# Substitutions in a minibinder against an Anaerofustis glutaredoxin domain-containing protein

Target, possibly a single domain of the protein: MSRVTIYTTKTCPYCKMAKELLTQKGIDFEERILEFGSEELTELVKKTHHRTVPQIFFGEEFIGGYDDLQKYLTTKEFIEK

Starting binder, 82 residues: SAARAFFDSLLRGVQSDDPVVRMEAVTYGQHFAFNVGQPELMKRWHRAAQEDNPEEMVRTIREMRAVAAGIKDEAEFVRILQ

Folding the sequences together gives this model.
């Protein structure tokens, strides 16, 4: 099972929703809470070109944000059925 | 006022050349929309940010100001931002 990493900030409603969805689906994840102005957040945005939080990875694969996670998990469930 | 300061900051942030500054403004706008119970406003704001559409974000800020105008107590407004 690929490690799931979710990059968040403290004041982020969609981050909370993404974590709740992962928990509901029984998917373990590591949360990285980033500070605005930090070098880590700057490098993340440069790498992904994604302008919102959360930013979600399954292993090394960038899934996107909350909307993308919903689609990804729904698609996997449909295919695996 | 706290409301004026907040929304002026959002306006400046969404038009910044720095993508991290823009992300910060986006996150605070979503926090406001969530806390005032405006899910459609939150979705609209989120979509505009994903599309990197500052004109739509400015329009959405105007709607957020209109919602905030119904919050007469400055202390209540400050609590919404926390």
């Amino acid at each position: 099972m690929s490690r799931v990493t979710i990059y968040t900030t403290k004041t982020c409603p969609y981050c909370k929703m993404a974590k709740e969805l992962l928990t509901q689906k029984g998917i373990d994840f590591e949360e990285r809470i980033l500070e605005f102005g930090s070098e880590e957040l700057t490098e993340l945005v440069k790498k992904t070109h994604h302008r919102t939080v959360p930013q979600i990875f399954f292993g090394e694969e960038f899934i996107g944000g909350y909307d993308d996670l919903q689609k990804y998990l729904t698609t996997k469930e449909f295919i695996e059925k | 006022s706290a409301a004026r300061a907040f929304f002026d900051s959002l306006l400046r942030g969404v038009q910044s050349d720095d993508p991290v500054v823009r992300m910060e403004a986006v996150t605070y706008g979503q926090h406001f929309a969530f806390n005032v119970g405006q899910p459609e406003l939150m979705k609209r704001w989120h979509r505009a940010a994903q599309e990197d559409n500052p004109e739509e974000m400015v329009r959405t800020i105007r709607e957020m100001r209109a919602v905030a105008a119904g919050i007469k107590d400055e202390a209540e407004f400050v609590r919404i931002l926390q």

The target site comprised helical residues P13, Y14, M17, L41, T42, V45 and D67, strand residue Q55, and loop residues T9, T11, C12, F36, G37 and H50 through V53. All structures, and all gains, losses and neutral effects, were computed rather than measured.

Each design was built on the best one so far, the incumbent. The first incumbent was the starting binder, which could not be placed reliably on the target.

## H46G/D52E

H46G/D52E presumably made the binder inferior to the incumbent in predicted binding. It removed a side chain from helix 3 and lengthened an acidic loop residue. Neither version had a dependable placement, so contacts could not explain the loss.

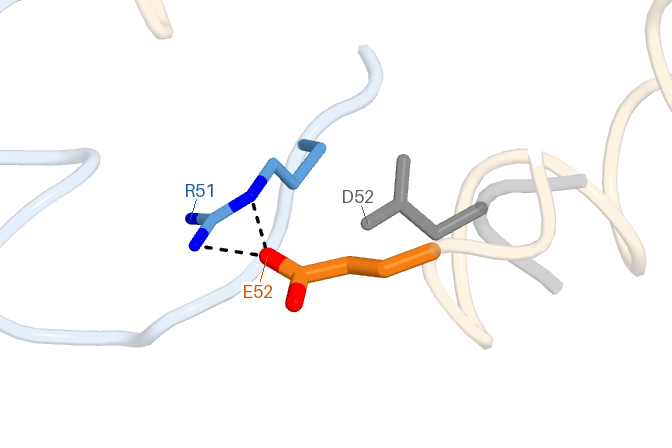
D52E near target R51, with the old side chain gray, the new one orange and target residues blue. In every panel, a dashed line is a polar contact in that particular model; only those that persist from model to model count as bonds in the text.

## Y28R

Y28R was predicted to improve binding greatly, and became the incumbent. The complex now had a credible arrangement, although R28, in helix 2, made no persistent target contact. Exchanging the aromatic ring for a flexible, charged side chain may therefore have helped indirectly.

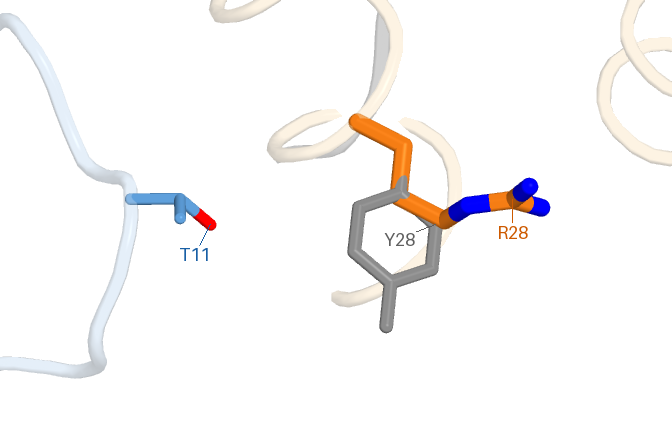
Y28R shown with target T11.

## T27M

After T27M, modelled binding dropped sharply. T27, in helix 2, had rested against target C12 and F36, whereas the variant could not be positioned reliably. Methionine may have been too long for the space that threonine filled.

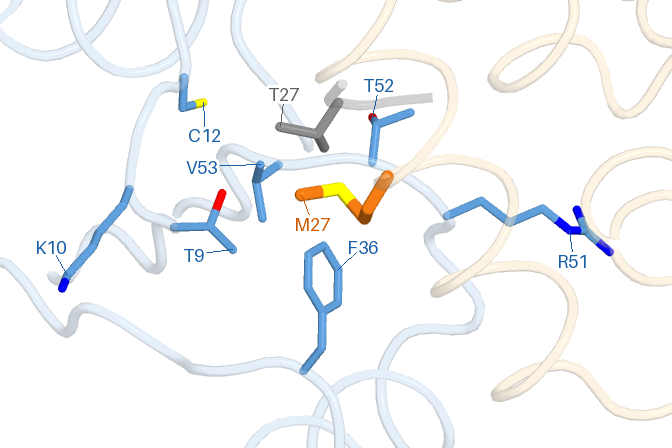
T27M shown with target T9, K10, C12, F36, R51, T52 and V53.

## M23N

The M23N variant was predicted to associate far less readily than the incumbent. M23, in helix 2, had nestled among target F36, L41, V45, R51, T52 and V53. With asparagine the binding arrangement became uncertain, plausibly because a short, polar amide could not fill this largely hydrophobic pocket.

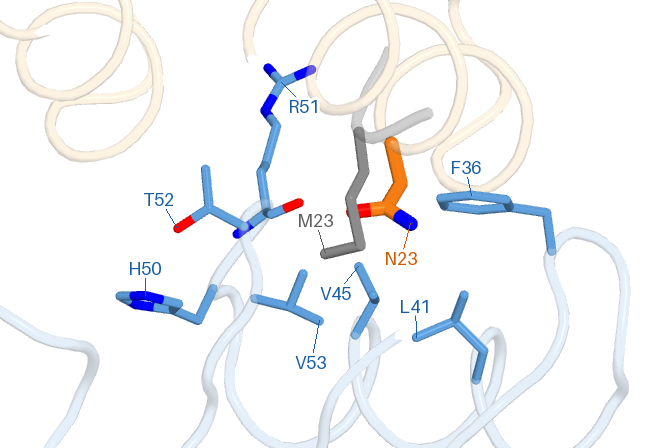
M23N shown with target F36, L41, V45, H50, R51, T52 and V53.

## D52N/Q82K

With D52N/Q82K, computed binding came out about equal to the incumbent's, and neither substitution was kept. The neutral N52 still lay against target R51 but lacked the salt bridge that D52 had formed. At the binder's C-terminus, K82 lost a marginal contact with target T11. The salt bridge appeared dispensable, although the substitutions could have offset each other.

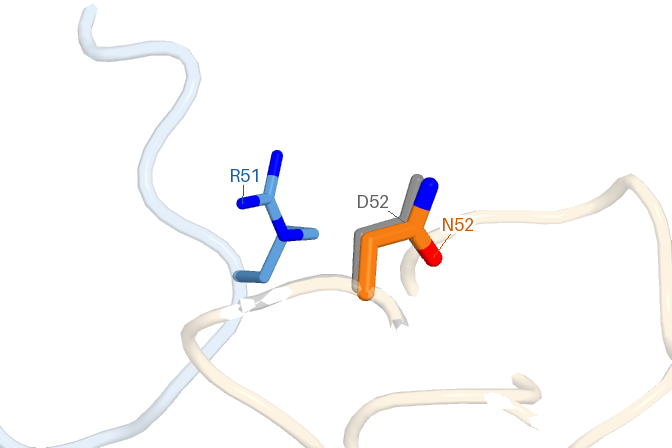
D52N shown with target R51.

## F34H

F34H was predicted to enhance affinity and joined Y28R in the incumbent. Both rings at this helix 2 position leaned on target P13, and binder H46 gained a hydrogen bond to target D67. The smaller, more polar ring may have suited the spot better while preserving the proline contact.

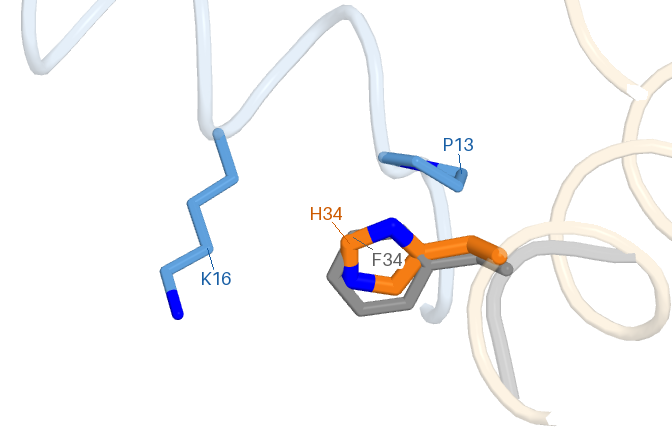
F34H shown with target P13 and K16.

## V26T

V26T left the binder far inferior to the incumbent in modelled binding. Both residues, in helix 2, only grazed target T52, but binder R22 now lay near the similarly positive target R51. That repulsion may have contributed, as may the replacement of a methyl group with a polar hydroxyl.

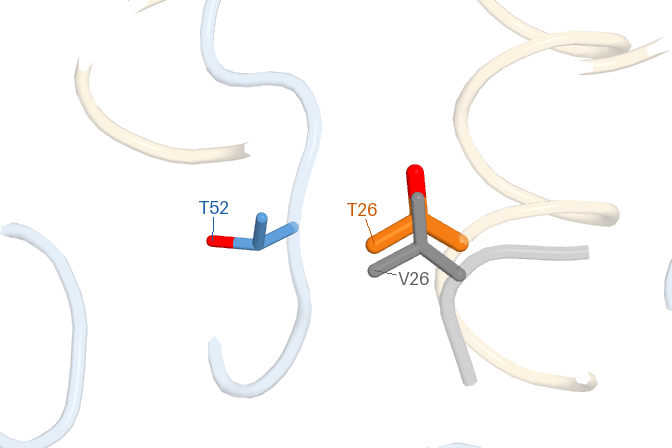
V26T shown with target T52.

## K43V

K43V was expected to impair binding severely. Lysine and valine both just brushed target Y14 from helix 3, while binder V20 lost contact with target L41. Valine lacks lysine's charge and is less favorable in helices, so the cost may have been indirect.

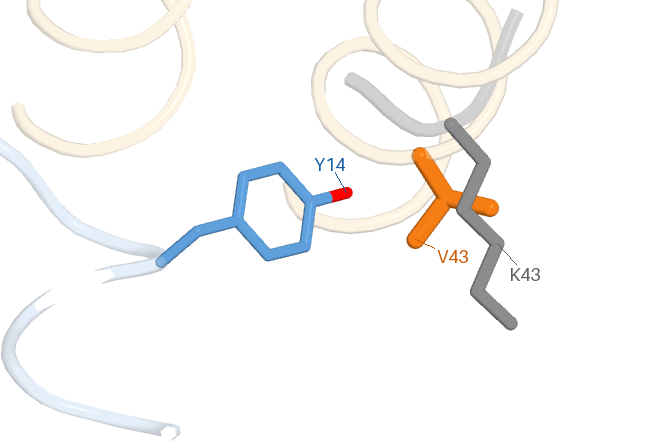
K43V shown with target Y14.

## E24P

Modelled binding fell steeply with E24P. Proline retained the contact with target F36, but binder P19, V20 and M23 parted from target V45, L41 and V53, respectively. Binder H46 gained packing against target D67, and binder Q50 a hydrogen bond to target T52, without making up the loss. Proline cannot donate a backbone hydrogen bond and may have distorted helix 2.

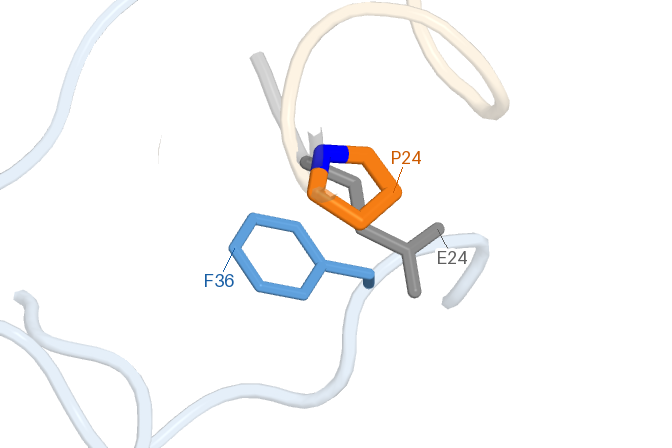
E24P shown with target F36.

## T27Y/Q50K

The T27Y/Q50K variant was expected to associate far less readily than the incumbent. T27 had contacted target C12 and F36, and Q50, in helix 3, had hydrogen-bonded to target D67; the variant had no dependable placement. Crowding by tyrosine would be consistent with T27M, but the effect of Q50K could not be separated.

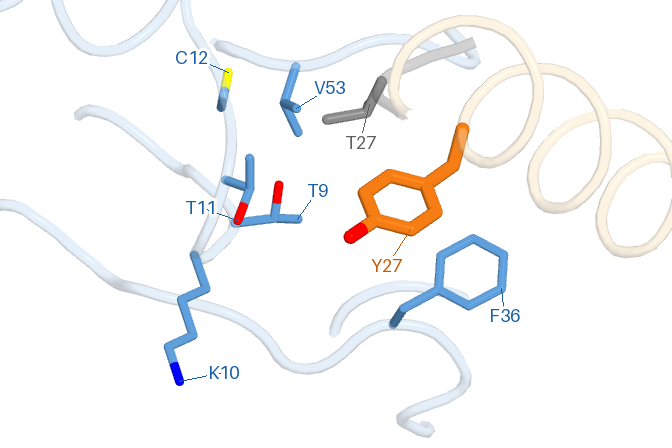
T27Y shown with target T9, K10, T11, C12, F36 and V53.

## P19A

With P19A, predicted binding roughly matched the incumbent's, and proline was retained. Alanine, near the start of helix 2, made only a glancing contact with target V45, where proline had sat snugly. Binder H46 also lost its hydrogen bond to target D67. Neither interaction seemed essential.

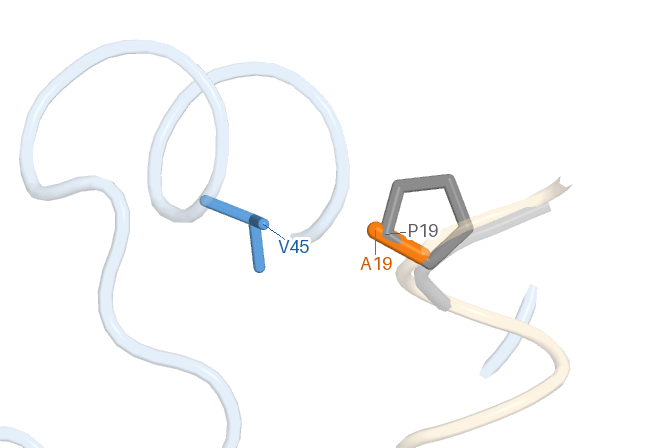
P19A shown with target V45.

## K43L

K43L was computed to reduce affinity greatly. Leucine lost the faint contact with target Y14, while binder P19 met target R51 and binder R22 approached that same positive residue. Because leucine suits helices, helix preference alone could not explain both this result and K43V. Loss of lysine's charge or reach was a likelier shared cause.

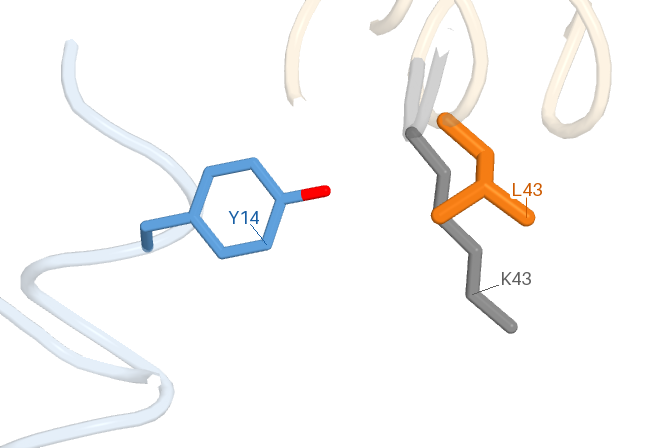
K43L shown with target Y14.

## M23F

M23F made the binder inferior to the incumbent in predicted binding. Phenylalanine kept methionine's contacts except that with target F36. The surrounding interface shifted: binder T27 exchanged target C12 for T9, P19 left target V45, and H46 lost its hydrogen bond to target D67. New hydrogen bonds, from binder E24 to the target G37 backbone and from the binder A49 backbone to target R51, did not compensate. The pocket seemed to favor a flexible hydrophobic chain over a rigid ring.

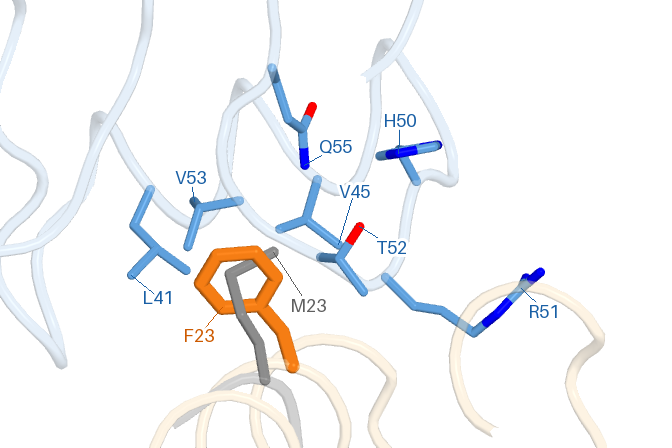
M23F shown with target L41, V45, H50, R51, T52, V53 and Q55.

## Q30D/K43R

Q30D/K43R was predicted to improve binding greatly, and both substitutions entered the incumbent. D30, in helix 2, lay against target P13 and Y14 as glutamine had, and R43 kept the positive charge and faint Y14 contact of lysine. Binder H46 lost its hydrogen bond to target D67. These contacts did not explain the gain, and neither substitution could be credited alone.

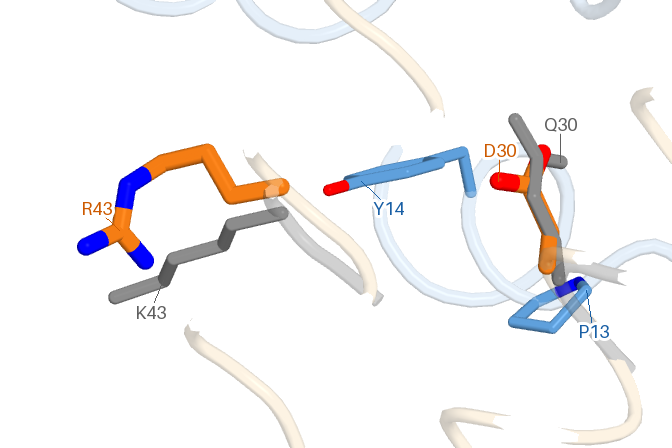
Q30D/K43R shown with target P13 and Y14.

## A49D

After A49D, modelled binding dropped. Alanine, in helix 3, had lightly touched target R51 and T52; aspartate brushed only T52 and formed no salt bridge. Binder H46 moved from target T52 to D67, binder R22 neared target R51, and binder V20 and M23 lost target F36 and V45, respectively. The larger, charged side chain may have nudged the binder off its hydrophobic contacts.

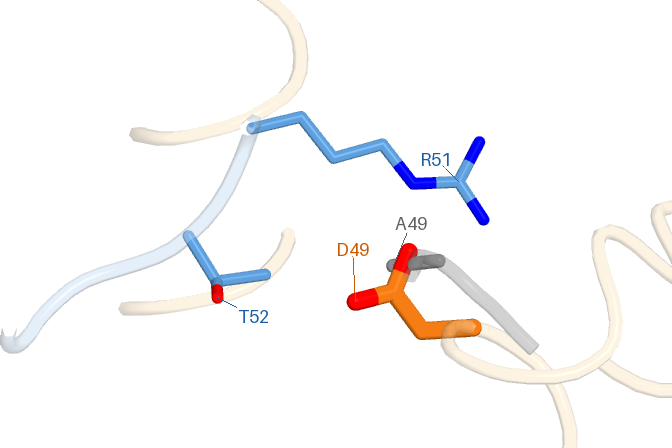
A49D shown with target R51 and T52.

## D30M

The D30M variant was predicted to associate far less readily than the incumbent. Methionine contacted target P13 and Y14 just as aspartate had, so the contacts offered no explanation. Together with the earlier tolerance of glutamine, this suggested that the position favored a polar side chain.

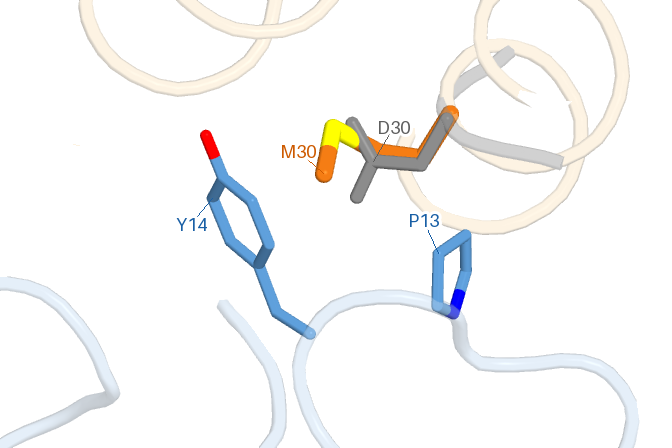
D30M shown with target P13 and Y14.

## The final design and what the target favored

The best design carried Y28R/Q30D/F34H/K43R. It was predicted to bind far better than the starting binder, with a confidently modelled interface.

Final binder: SAARAFFDSLLRGVQSDDPVVRMEAVTRGDHFAHNVGQPELMRRWHRAAQEDNPEEMVRTIREMRAVAAGIKDEAEFVRILQ

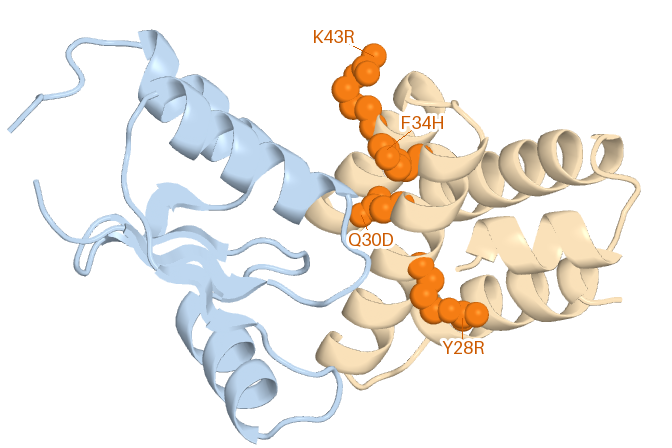
The final complex, with the target pale blue, the binder pale orange and the side chains that differ from the start as orange spheres.

Helix 2 carried most of the interface. The predictions favored flexible, hydrophobic methionine at binder position 23, in the pocket around target F36, L41, V45 and V53, supported by binder V20 and E24. They favored compact threonine at position 27, against target C12 and F36. Near target P13 and Y14, they favored a polar residue at position 30 and histidine over phenylalanine at position 34, with binder H31 resting on target T11.

From helix 3, M42 covered target P13 and Y14, H46 met target Y14 and T52, and Q50 hydrogen-bonded to target R51 and D67, although the contributions of these residues were not isolated. Binder P19 and the D52 salt bridge to target R51 appeared replaceable.

Positions with little direct contact also mattered: the predictions favored arginine at 28, a long, positive side chain at 43, valine at 26 and alanine at 49. They disfavored asparagine or phenylalanine at 23, proline at 24, bulk at 27, and the hydrophobic replacements tried at 30 and 43. Bringing binder R22 close to target R51 repeatedly accompanied weaker predicted binding.